# Redesigning a small binder, one substitution at a time

The target was the IrrE N-terminal-like domain-containing protein from Propionibacteriaceae.

Target sequence: MMRSCNPWQYLKSRPDITVVWAGLLPGRARGLTDGHSTIWIRTGLTQRERRCTLAHELVHIAHHHVGHQTPAVEAQVRVETARAMLPDLAPIIDGLRWGHSWWEIADDLWVTEDVLACRLDHLTPTERRTIEEAAPFAPQL

Starting binder, the first baseline: MSSRDTLEEIVEYLRDRKKSIAEEPPNPRTASQALFEVIQEVIQENGLDDEDAEIIYKRFGFHVYIDFDDDD

Modelled complex:
Amino acid sequence: MMRSCNPWQYLKSRPDITVVWAGLLPGRARGLTDGHSTIWIRTGLTQRERRCTLAHELVHIAHHHVGHQTPAVEAQVRVETARAMLPDLAPIIDGLRWGHSWWEIADDLWVTEDVLACRLDHLTPTERRTIEEAAPFAPQL
Amino acid sequence: MSSRDTLEEIVEYLRDRKKSIAEEPPNPRTASQALFEVIQEVIQENGLDDEDAEIIYKRFGFHVYIDFDDDD
């Protein structure tokens, strides 16, 4: 399980996992894993994209997922990744209170916008109440 | 012939290559890297489109991560 928001820091604790840089992946694929020891990351990604791709594939390795997973499992992995990368609501709330867009907030937190969107689409009732109380005029209200 | 028939012929070829890779001295890290490279070569040599390439990687035990937000 990842213990920090920085998956590169977590990777230092896992010398059994190798990252390989890949120039050719199908379509718009950002990364690929064998589910146990190797993560391929597409060359030319931004730092945020590399960071999120690594975190996503590490979640698959943590669950020992080999090969194709169902859409439901893939959705659960995206939620788990988003929560692992954005565990603290405070910086998200600060951005919302100052009127920052989701793109600006994602940029400040070193994640892709889809990861931030996933985090905000899967709030617990307590988390949702916390955000609504602290940022009552946020755009999604 | 049909592109589906061609894909199944390629899959059978890759199954044979996977068996050959597994017969080398075992190193799971090295084996998956060798298989990845063989698949990549076959995709390029046969001019497979992205959909067929993704199918092949998935059939051979790889998880492929795709960004579902196309409007970056």
């Amino acid at each position: 399980m990842m213990r920090s928001c920085n998956p590169w820091q977590y990777l230092k604790s896992r010398p059994d996992i190798t990252v390989v840089w890949a120039g050719l992946l199908p379509g718009r694929a950002r990364g690929l894993t064998d589910g146990h020891s190797t993560i391929w990351i597409r060359t030319g990604l931004t730092q945020r994209e590399r960071r999120c791709t690594l975190a996503h594939e590490l979640v698959h390795i943590a669950h020992h997922h080999v090969g194709h997973q169902t859409p439901a499992v893939e959705a659960q992995v995206r939620v788990e990744t988003a929560r692992a990368m954005l565990p603290d609501l405070a910086p998200i709330i600060d951005g919302l209170r100052w009127g920052h867009s989701w793109w600006e907030i994602a940029d400040d937190l070193w994640v892709t916008e889809d990861v931030l969107a996933c985090r905000l689409d899967h709030l617990t009732p307590t988390e949702r109440r916390t955000i609504e109380e602290a940022a009552p005029f946020a755009p999604q209200l | 012939m049909s592109s589906r028939d061609t894909l199944e012929e390629i899959v059978e070829y890759l199954r044979d290559r996977k068996k050959s890779i597994a017969e080398e001295p075992p190193n799971p890290r090295t084996a998956s890297q060798a298989l990845f490279e063989v698949i990549q070569e076959v995709i390029q040599e046969n001019g497979l489109d992205d959909e067929d390439a993704e199918i092949i990687y998935k059939r051979f035990g790889f998880h492929v991560y795709i960004d579902f937000d196309d409007d970056d």

Everything that follows, the structures as well as the effects on binding, was calculated by computer; none of it was measured in a laboratory.

## 1. Y57L and V64N

The first design carried two substitutions, Y to L at position 57 and V to N at position 64. Our model suggested that together they strongly hindered recognition of the target, so the baseline stayed as it was. In the baseline, Y57 on helix 3 lay against the target's P26 and L32, and V64 on strand 1 also touched L32. The model could not place the new side chains reliably. A likely reason is that the pair gave up an aromatic ring and put a polar group beside greasy L32, though the two effects cannot be separated here.

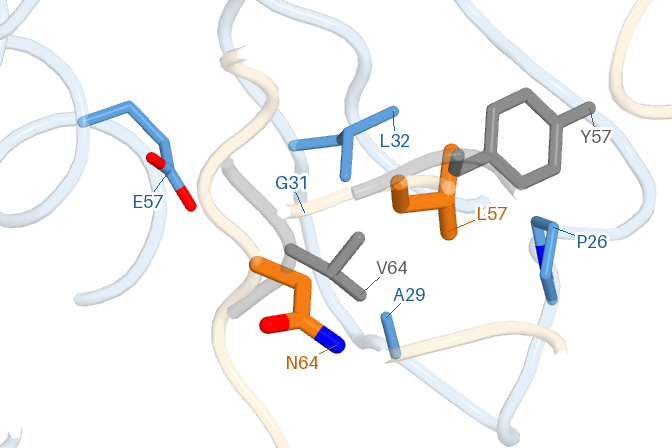
Close-up of Y57L and V64N, with the old side chains in gray, the new ones in orange, and the target's P26, A29, G31, L32 and E57 in blue. Dashes in these pictures mark polar contacts in a single prediction; a bond that most other predictions lack is treated as absent in the text.

## 2. S32F and H63V

Next came S to F at position 32 with H to V at position 63. Predicted binding deteriorated badly versus the baseline, which was retained. S32, on helix 2, had hydrogen-bonded to the target's D34. H63, on strand 1, had paired through its backbone with T33, while its side chain hydrogen-bonded to the target's E57, H60 and E74. No trustworthy position emerged for either replacement. Both new side chains are hydrophobic and cannot make those side-chain hydrogen bonds, which probably hurt, but the design does not say which substitution did more damage.

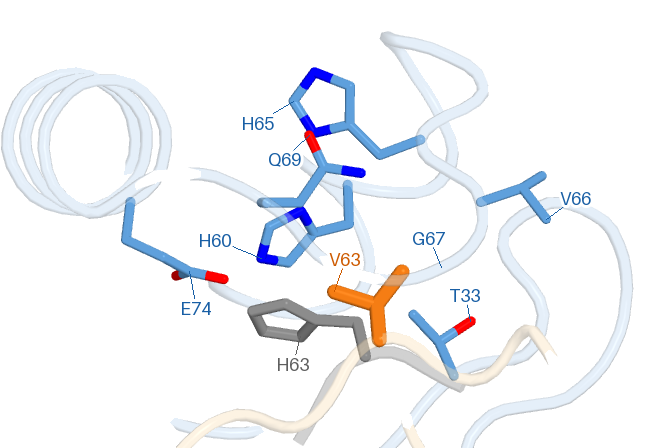
Close-up of H63V, with the target's T33, H60, H65, V66, G67, Q69 and E74.

## 3. E45K

This design had one substitution, E to K at position 45. When it was introduced into the baseline, predicted binding to the target was left essentially unchanged, and the baseline was kept. E45 sits on helix 2 and had no lasting contact with the target; neither did K45. The swap reversed a charge, but apparently too far from the target to matter.

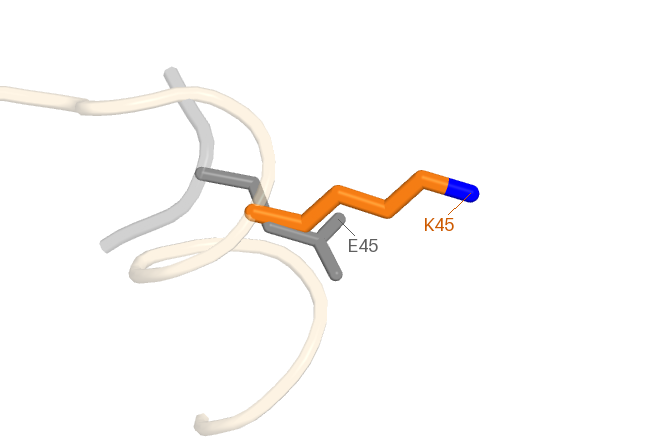
Close-up of E45K, where no target residue is near enough to be drawn.

## 4. F62R and H63L

Here F became R at position 62, and H became L at position 63. Our model suggested that the pair severely hindered recognition of the target, and the baseline was not replaced. F62, in the loop before strand 1, had rested against the target's L32, D34 and W40. Its neighbor H63 had the hydrogen bonds already described. Neither new side chain could be placed with confidence. The pair swapped an aromatic group for a charged one and a polar group for a greasy one, a plausible double mismatch, with the blame still shared between them.

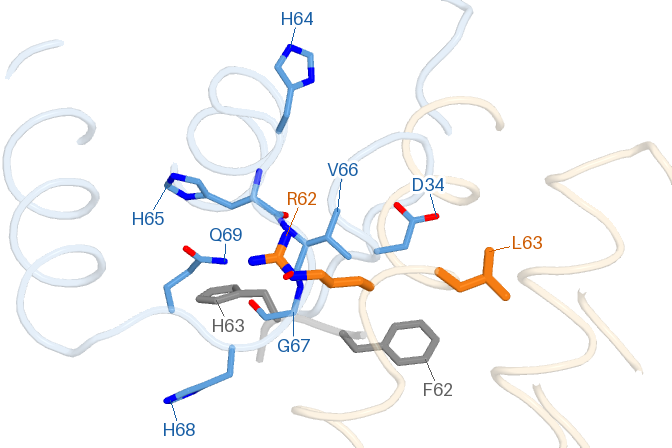
Close-up of F62R and H63L, the variant laid onto the earlier design's pose, with the target's D34, H64, H65, V66, G67, H68 and Q69.

## 5. A53W and Y65N

The substitutions were A to W at position 53 and Y to N at position 65. Predicted binding deteriorated versus the baseline, which remained in place. A53, on helix 3, had only a marginal contact with the target's P26. Y65, on strand 1, was far busier: its backbone paired with R30 and G31, and its side chain lay against R30, G31, T53 and H56. The model gave no dependable placement for W53 or N65. Losing the large tyrosine ring may have cost contact area, but the bulky tryptophan could also have contributed.

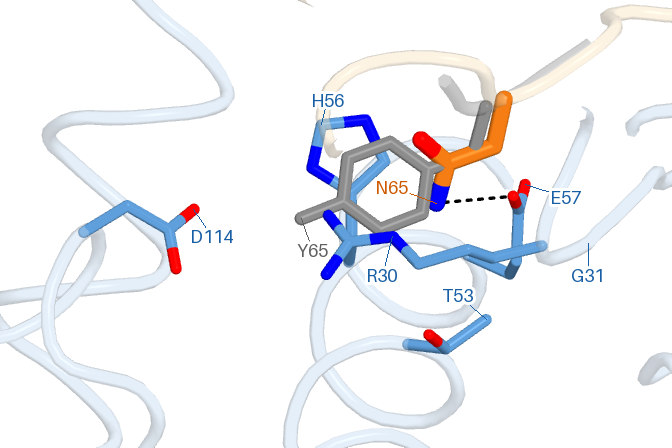
Close-up of Y65N, with the target's R30, G31, T53, H56, E57 and D114.

## 6. S3T

This time S was changed to T at position 3. With that substitution in the baseline, predicted binding was essentially unchanged, and the baseline carried on. The residue lies in a loop near the start of the binder, and neither S3 nor T3 held any steady contact with the target. Adding one methyl group away from the interface would be expected to do little.

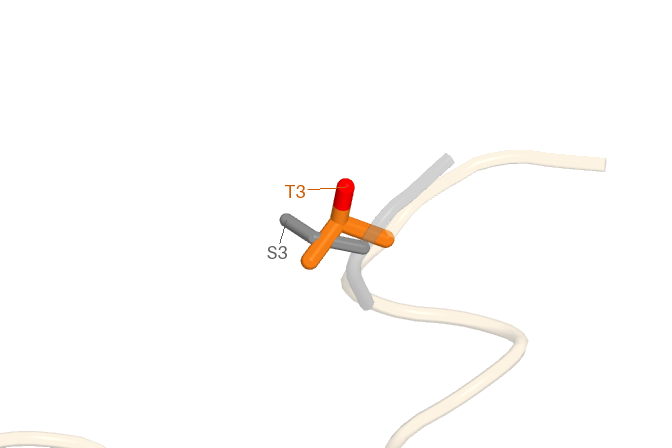
Close-up of S3T, where no target residue is near enough to be drawn.

## 7. Y65R

Position 65 returned, now alone, with Y to R. Our model suggested that this substitution greatly hindered recognition of the target, so the baseline was unchanged. Y65 had been lying against the target's R30, G31, T53 and H56, with backbone pairing to R30 and G31. R65 could not be positioned reliably. Arginine is long enough to fill space, but it lacks the aromatic ring and brings a positive charge close to the target's R30, which probably repelled it.

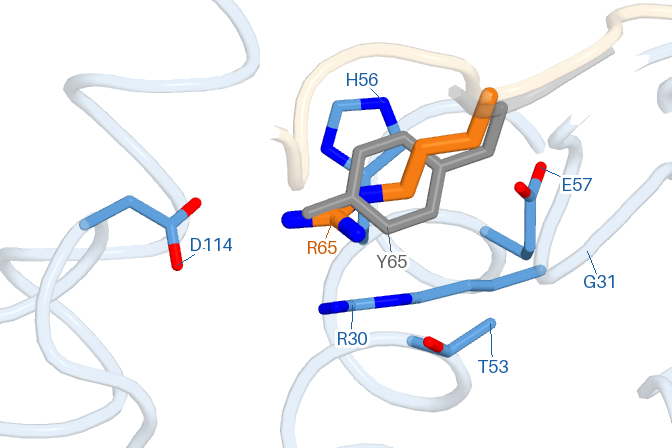
Close-up of Y65R, with the target's R30, G31, T53, H56, E57 and D114.

## 8. D50P and A53S

Two helix 3 substitutions came together, D to P at position 50 and A to S at position 53. Predicted binding held steady versus the baseline, which was kept. D50 had touched the target's P26 and G27, and its side chain had hydrogen-bonded to the backbone of G27. P50 kept only the contact with G27, while S53 settled against P26, where A53 had made marginal contact. The lost hydrogen bond may have mattered little, or the new serine contact may have offset it.

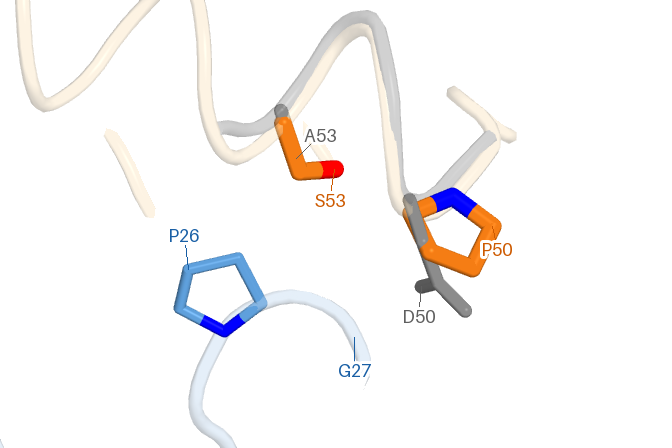
Close-up of D50P and A53S, with the target's P26 and G27.

## 9. Y57F

Position 57 came back with Y to F as the only substitution. When it was introduced into the baseline, predicted binding to the target was left essentially unchanged, and the baseline was not updated. F57 lay against the target's P26 and L32, just as Y57 had. Elsewhere, the binder's Q33 gained a contact with the target's W40. Since the two side chains differ only by a hydroxyl, the aromatic ring seems to be the part that counts here.

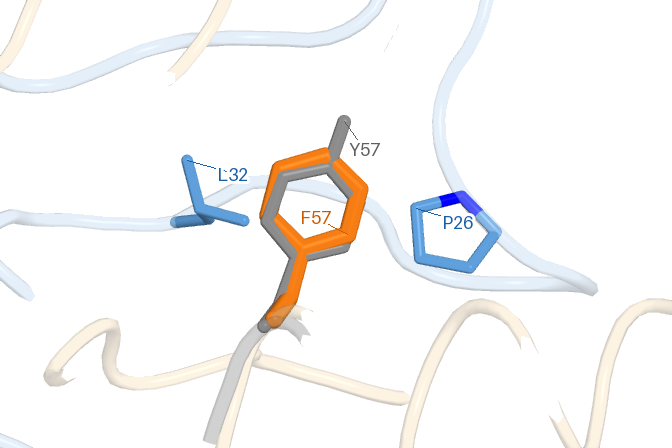
Close-up of Y57F, with the target's P26 and L32.

## 10. D50N

This design took D to N at position 50. Our model suggested that the substitution did not affect recognition of the target, and the baseline remained. N50 kept the side-chain hydrogen bond to the backbone of the target's G27 and stayed against G27, though the contact with P26 disappeared. Asparagine is close to aspartate in size and still polar, so the negative charge was probably not essential.

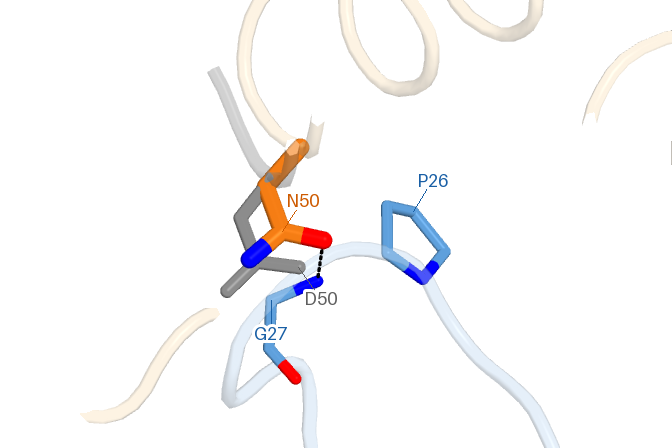
Close-up of D50N, with the target's P26 and G27.

## 11. R29Y

Next, R was replaced by Y at position 29. Predicted binding held steady versus the baseline, which stayed in place. This loop residue had no lasting contact with the target, either as R29 or as Y29. The change from a charged to an aromatic side chain was large, but with nothing steady to touch, it likely had little to act on.

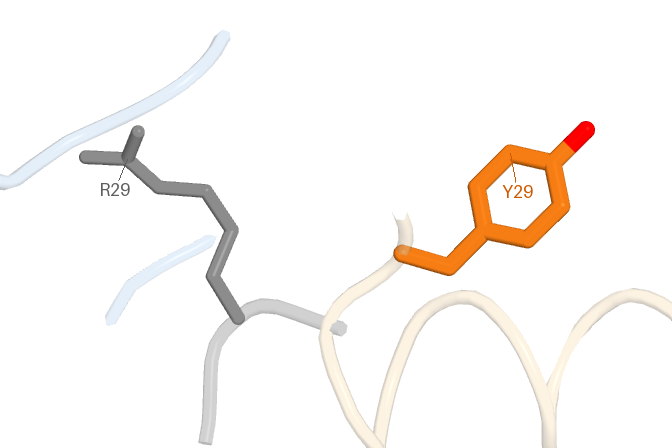
Close-up of R29Y, the old binder laid onto the new pose, where no target residue is near enough to be drawn.

## 12. D67S

The substitution was D to S at position 67. With it in the baseline, predicted binding was left essentially unchanged, and the baseline was retained. D67, in the loop after strand 1, had formed a salt bridge with the target's R30 while lying near D114, which carries the same negative charge. S67 hydrogen-bonded to R30 and rested against it, and the backbone of neighboring F68 gained a hydrogen bond to D114. Losing the attraction to R30 was perhaps balanced by relief from the repulsion near D114.

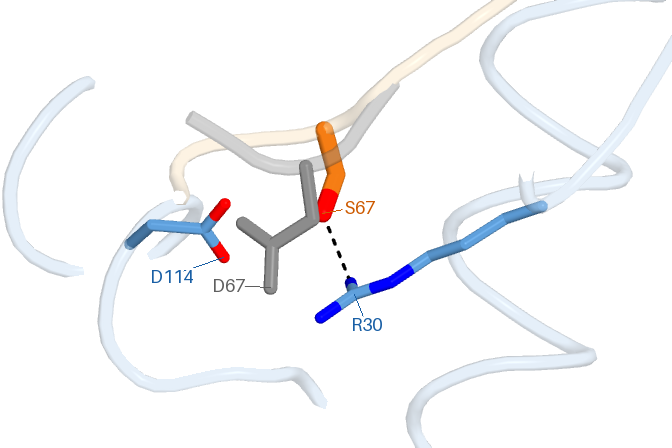
Close-up of D67S, with the target's R30 and D114.

## 13. Q40M

On helix 2, Q became M at position 40. Our model suggested that this substitution enhanced recognition of the target, and it was carried forward into a new baseline. Q40 had hydrogen-bonded through its side chain to the backbone of the target's L24; M40 instead lay against L24 and L25. Elsewhere, R29 came to rest against D16 and A53 against P26, while D50 lost its hydrogen bond to G27. A flexible, greasy side chain probably suited the two leucines better than a polar one.

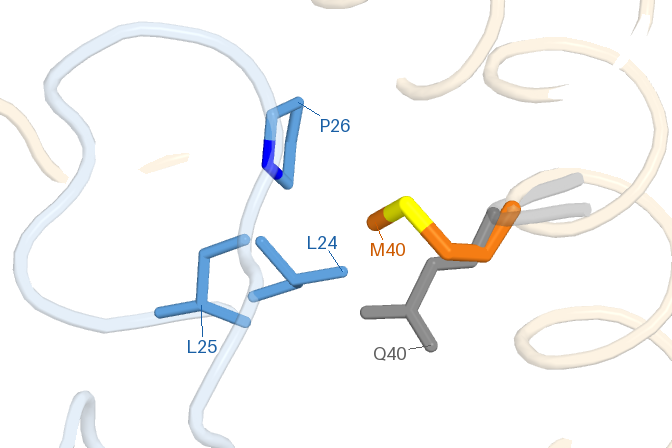
Close-up of Q40M, with the target's L24, L25 and P26.

## 14. H63N

With M40 now in the baseline, H was changed to N at position 63, this time alone. Predicted binding deteriorated versus the baseline, which was not replaced. N63 kept the backbone pairing with the target's T33 and the contacts with T33 and H60. Its side chain, however, hydrogen-bonded to the backbones of H65 and G67 rather than to the side chains of E57, H60 and E74. Asparagine is polar but smaller and never positively charged, so it may have been a poorer match for the two acidic residues, E57 and E74.

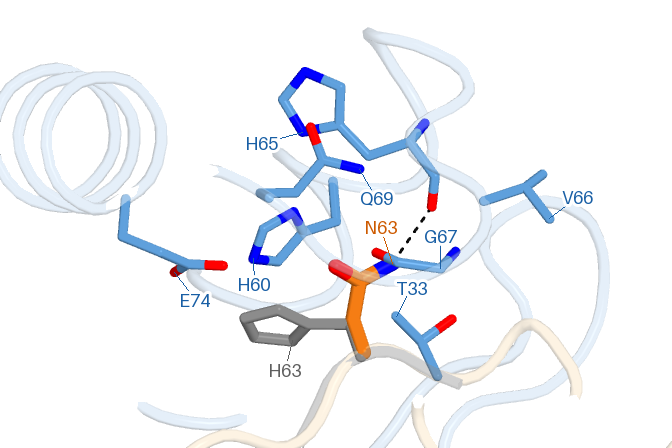
Close-up of H63N in the M40 baseline, with the target's T33, H60, H65, V66, G67, Q69 and E74.

## 15. P28T

This design carried P to T at position 28. When the substitution was introduced into the baseline, predicted binding to the target was improved, and T28 was carried forward with M40. The local contacts do not explain why. P28, in a loop, had only grazed the target's H36, and T28 had no steady contact at all. Elsewhere, Q33 gained a hydrogen bond to the target's T38, while R29 lost its contacts with D16. Replacing a rigid proline may have let the loop adjust, but that is only a possibility.

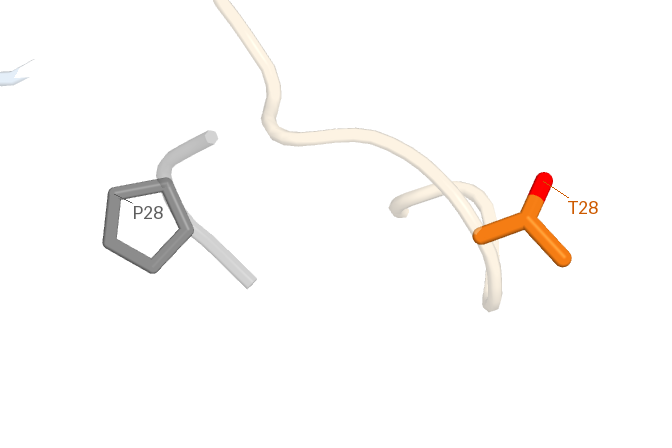
Close-up of P28T, the old binder laid onto the new pose, where no target residue is near enough to be drawn.

## 16. H63N, in the new baseline

The H to N substitution at position 63 was tested again, now alongside M40 and T28. Our model suggested that it hindered recognition of the target, and H63 stayed in the baseline. The backbone pairing with the target's T33 survived once more, as did contact with H60. The side-chain hydrogen bonds to E57, H60 and E74 gave way to one with the backbone of G67. As before, a smaller polar side chain appeared to be an incomplete substitute for histidine.

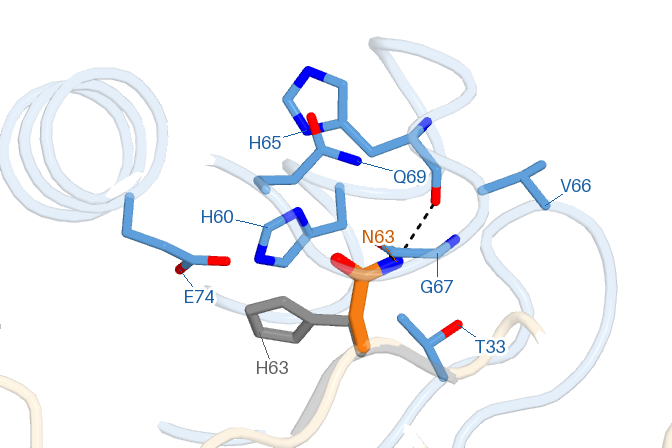
Close-up of H63N in the baseline with M40 and T28, showing the target's T33, H60, H65, V66, G67, Q69 and E74.

## 17. R29K and E54V

The substitutions were R to K at position 29 and E to V at position 54. Predicted binding improved over the baseline, and both were carried forward. Neither R29 nor K29 had a steady contact with the target. On helix 3, E54 had made slight contact with the target's P26, whereas V54 sat firmly against it. H63 also gained contacts with H65 and Q69, while Q33 and K58 lost some of theirs. A greasy valine plausibly suits proline better than a charged glutamate, but K29 arrived at the same time, so the credit remains shared.

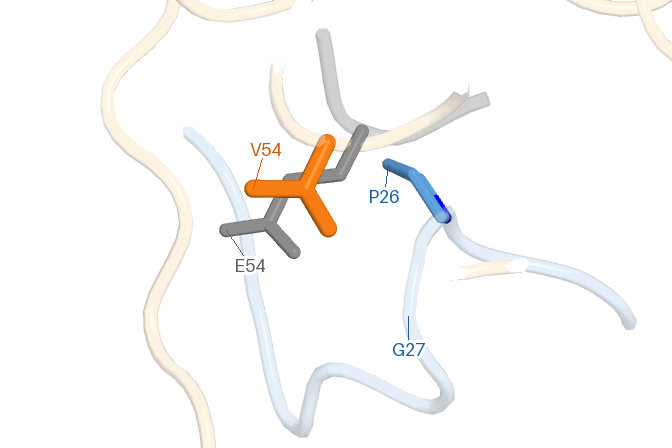
Close-up of E54V, with the target's P26 and G27.

## The final design

The best design overall combined P28T, R29K, Q40M and E54V. It was predicted to bind far better than the starting binder, and the model placed its interface with confidence.

Final sequence: MSSRDTLEEIVEYLRDRKKSIAEEPPNTKTASQALFEVIMEVIQENGLDDEDAVIIYKRFGFHVYIDFDDDD

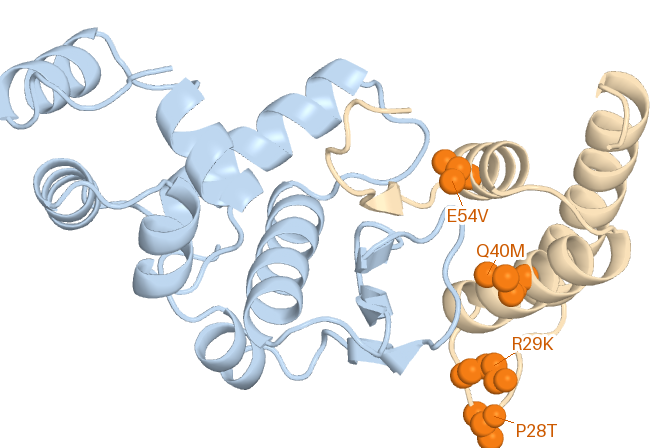
The whole final complex, with the target in pale blue, the binder in pale orange, and the side chains that differ from the start as orange spheres.

## What this target wants from a binder

The predictions favor an aromatic, hydrophobic core. At position 57 a ring against the target's P26 and L32 seems to be what matters, since F served as well as Y. F36 and F62 also lay against L32 and W40 in the final design; F36 was never varied, and F62 only alongside H63, so their importance is inferred.

Strand 1 looks the least forgiving. Y65 is best kept: R alone was predicted to be far worse, and N was worse in company with W53. H63 is also best kept, since N failed alone in two baselines. Its hydrogen-bonding partners shifted between designs, so no single contact explains its value.

Along the target's L24 to P26, greasy side chains are favored: M at position 40 and, less certainly, V at position 54. Small residues suffice at position 53, while the case against W there is unproven. Position 50 tolerated N, and P when paired with S53. Position 67 accepted either D or S facing R30.

Keeping S32 near D34 and V64 near L32 is sensible but untested in isolation. T28 was favored without a clear contact to explain it, while positions 3, 29 and 45 offered little direct leverage. Above all, the predictions advise against placing positive charge beside R30 or giving up the ring at position 65.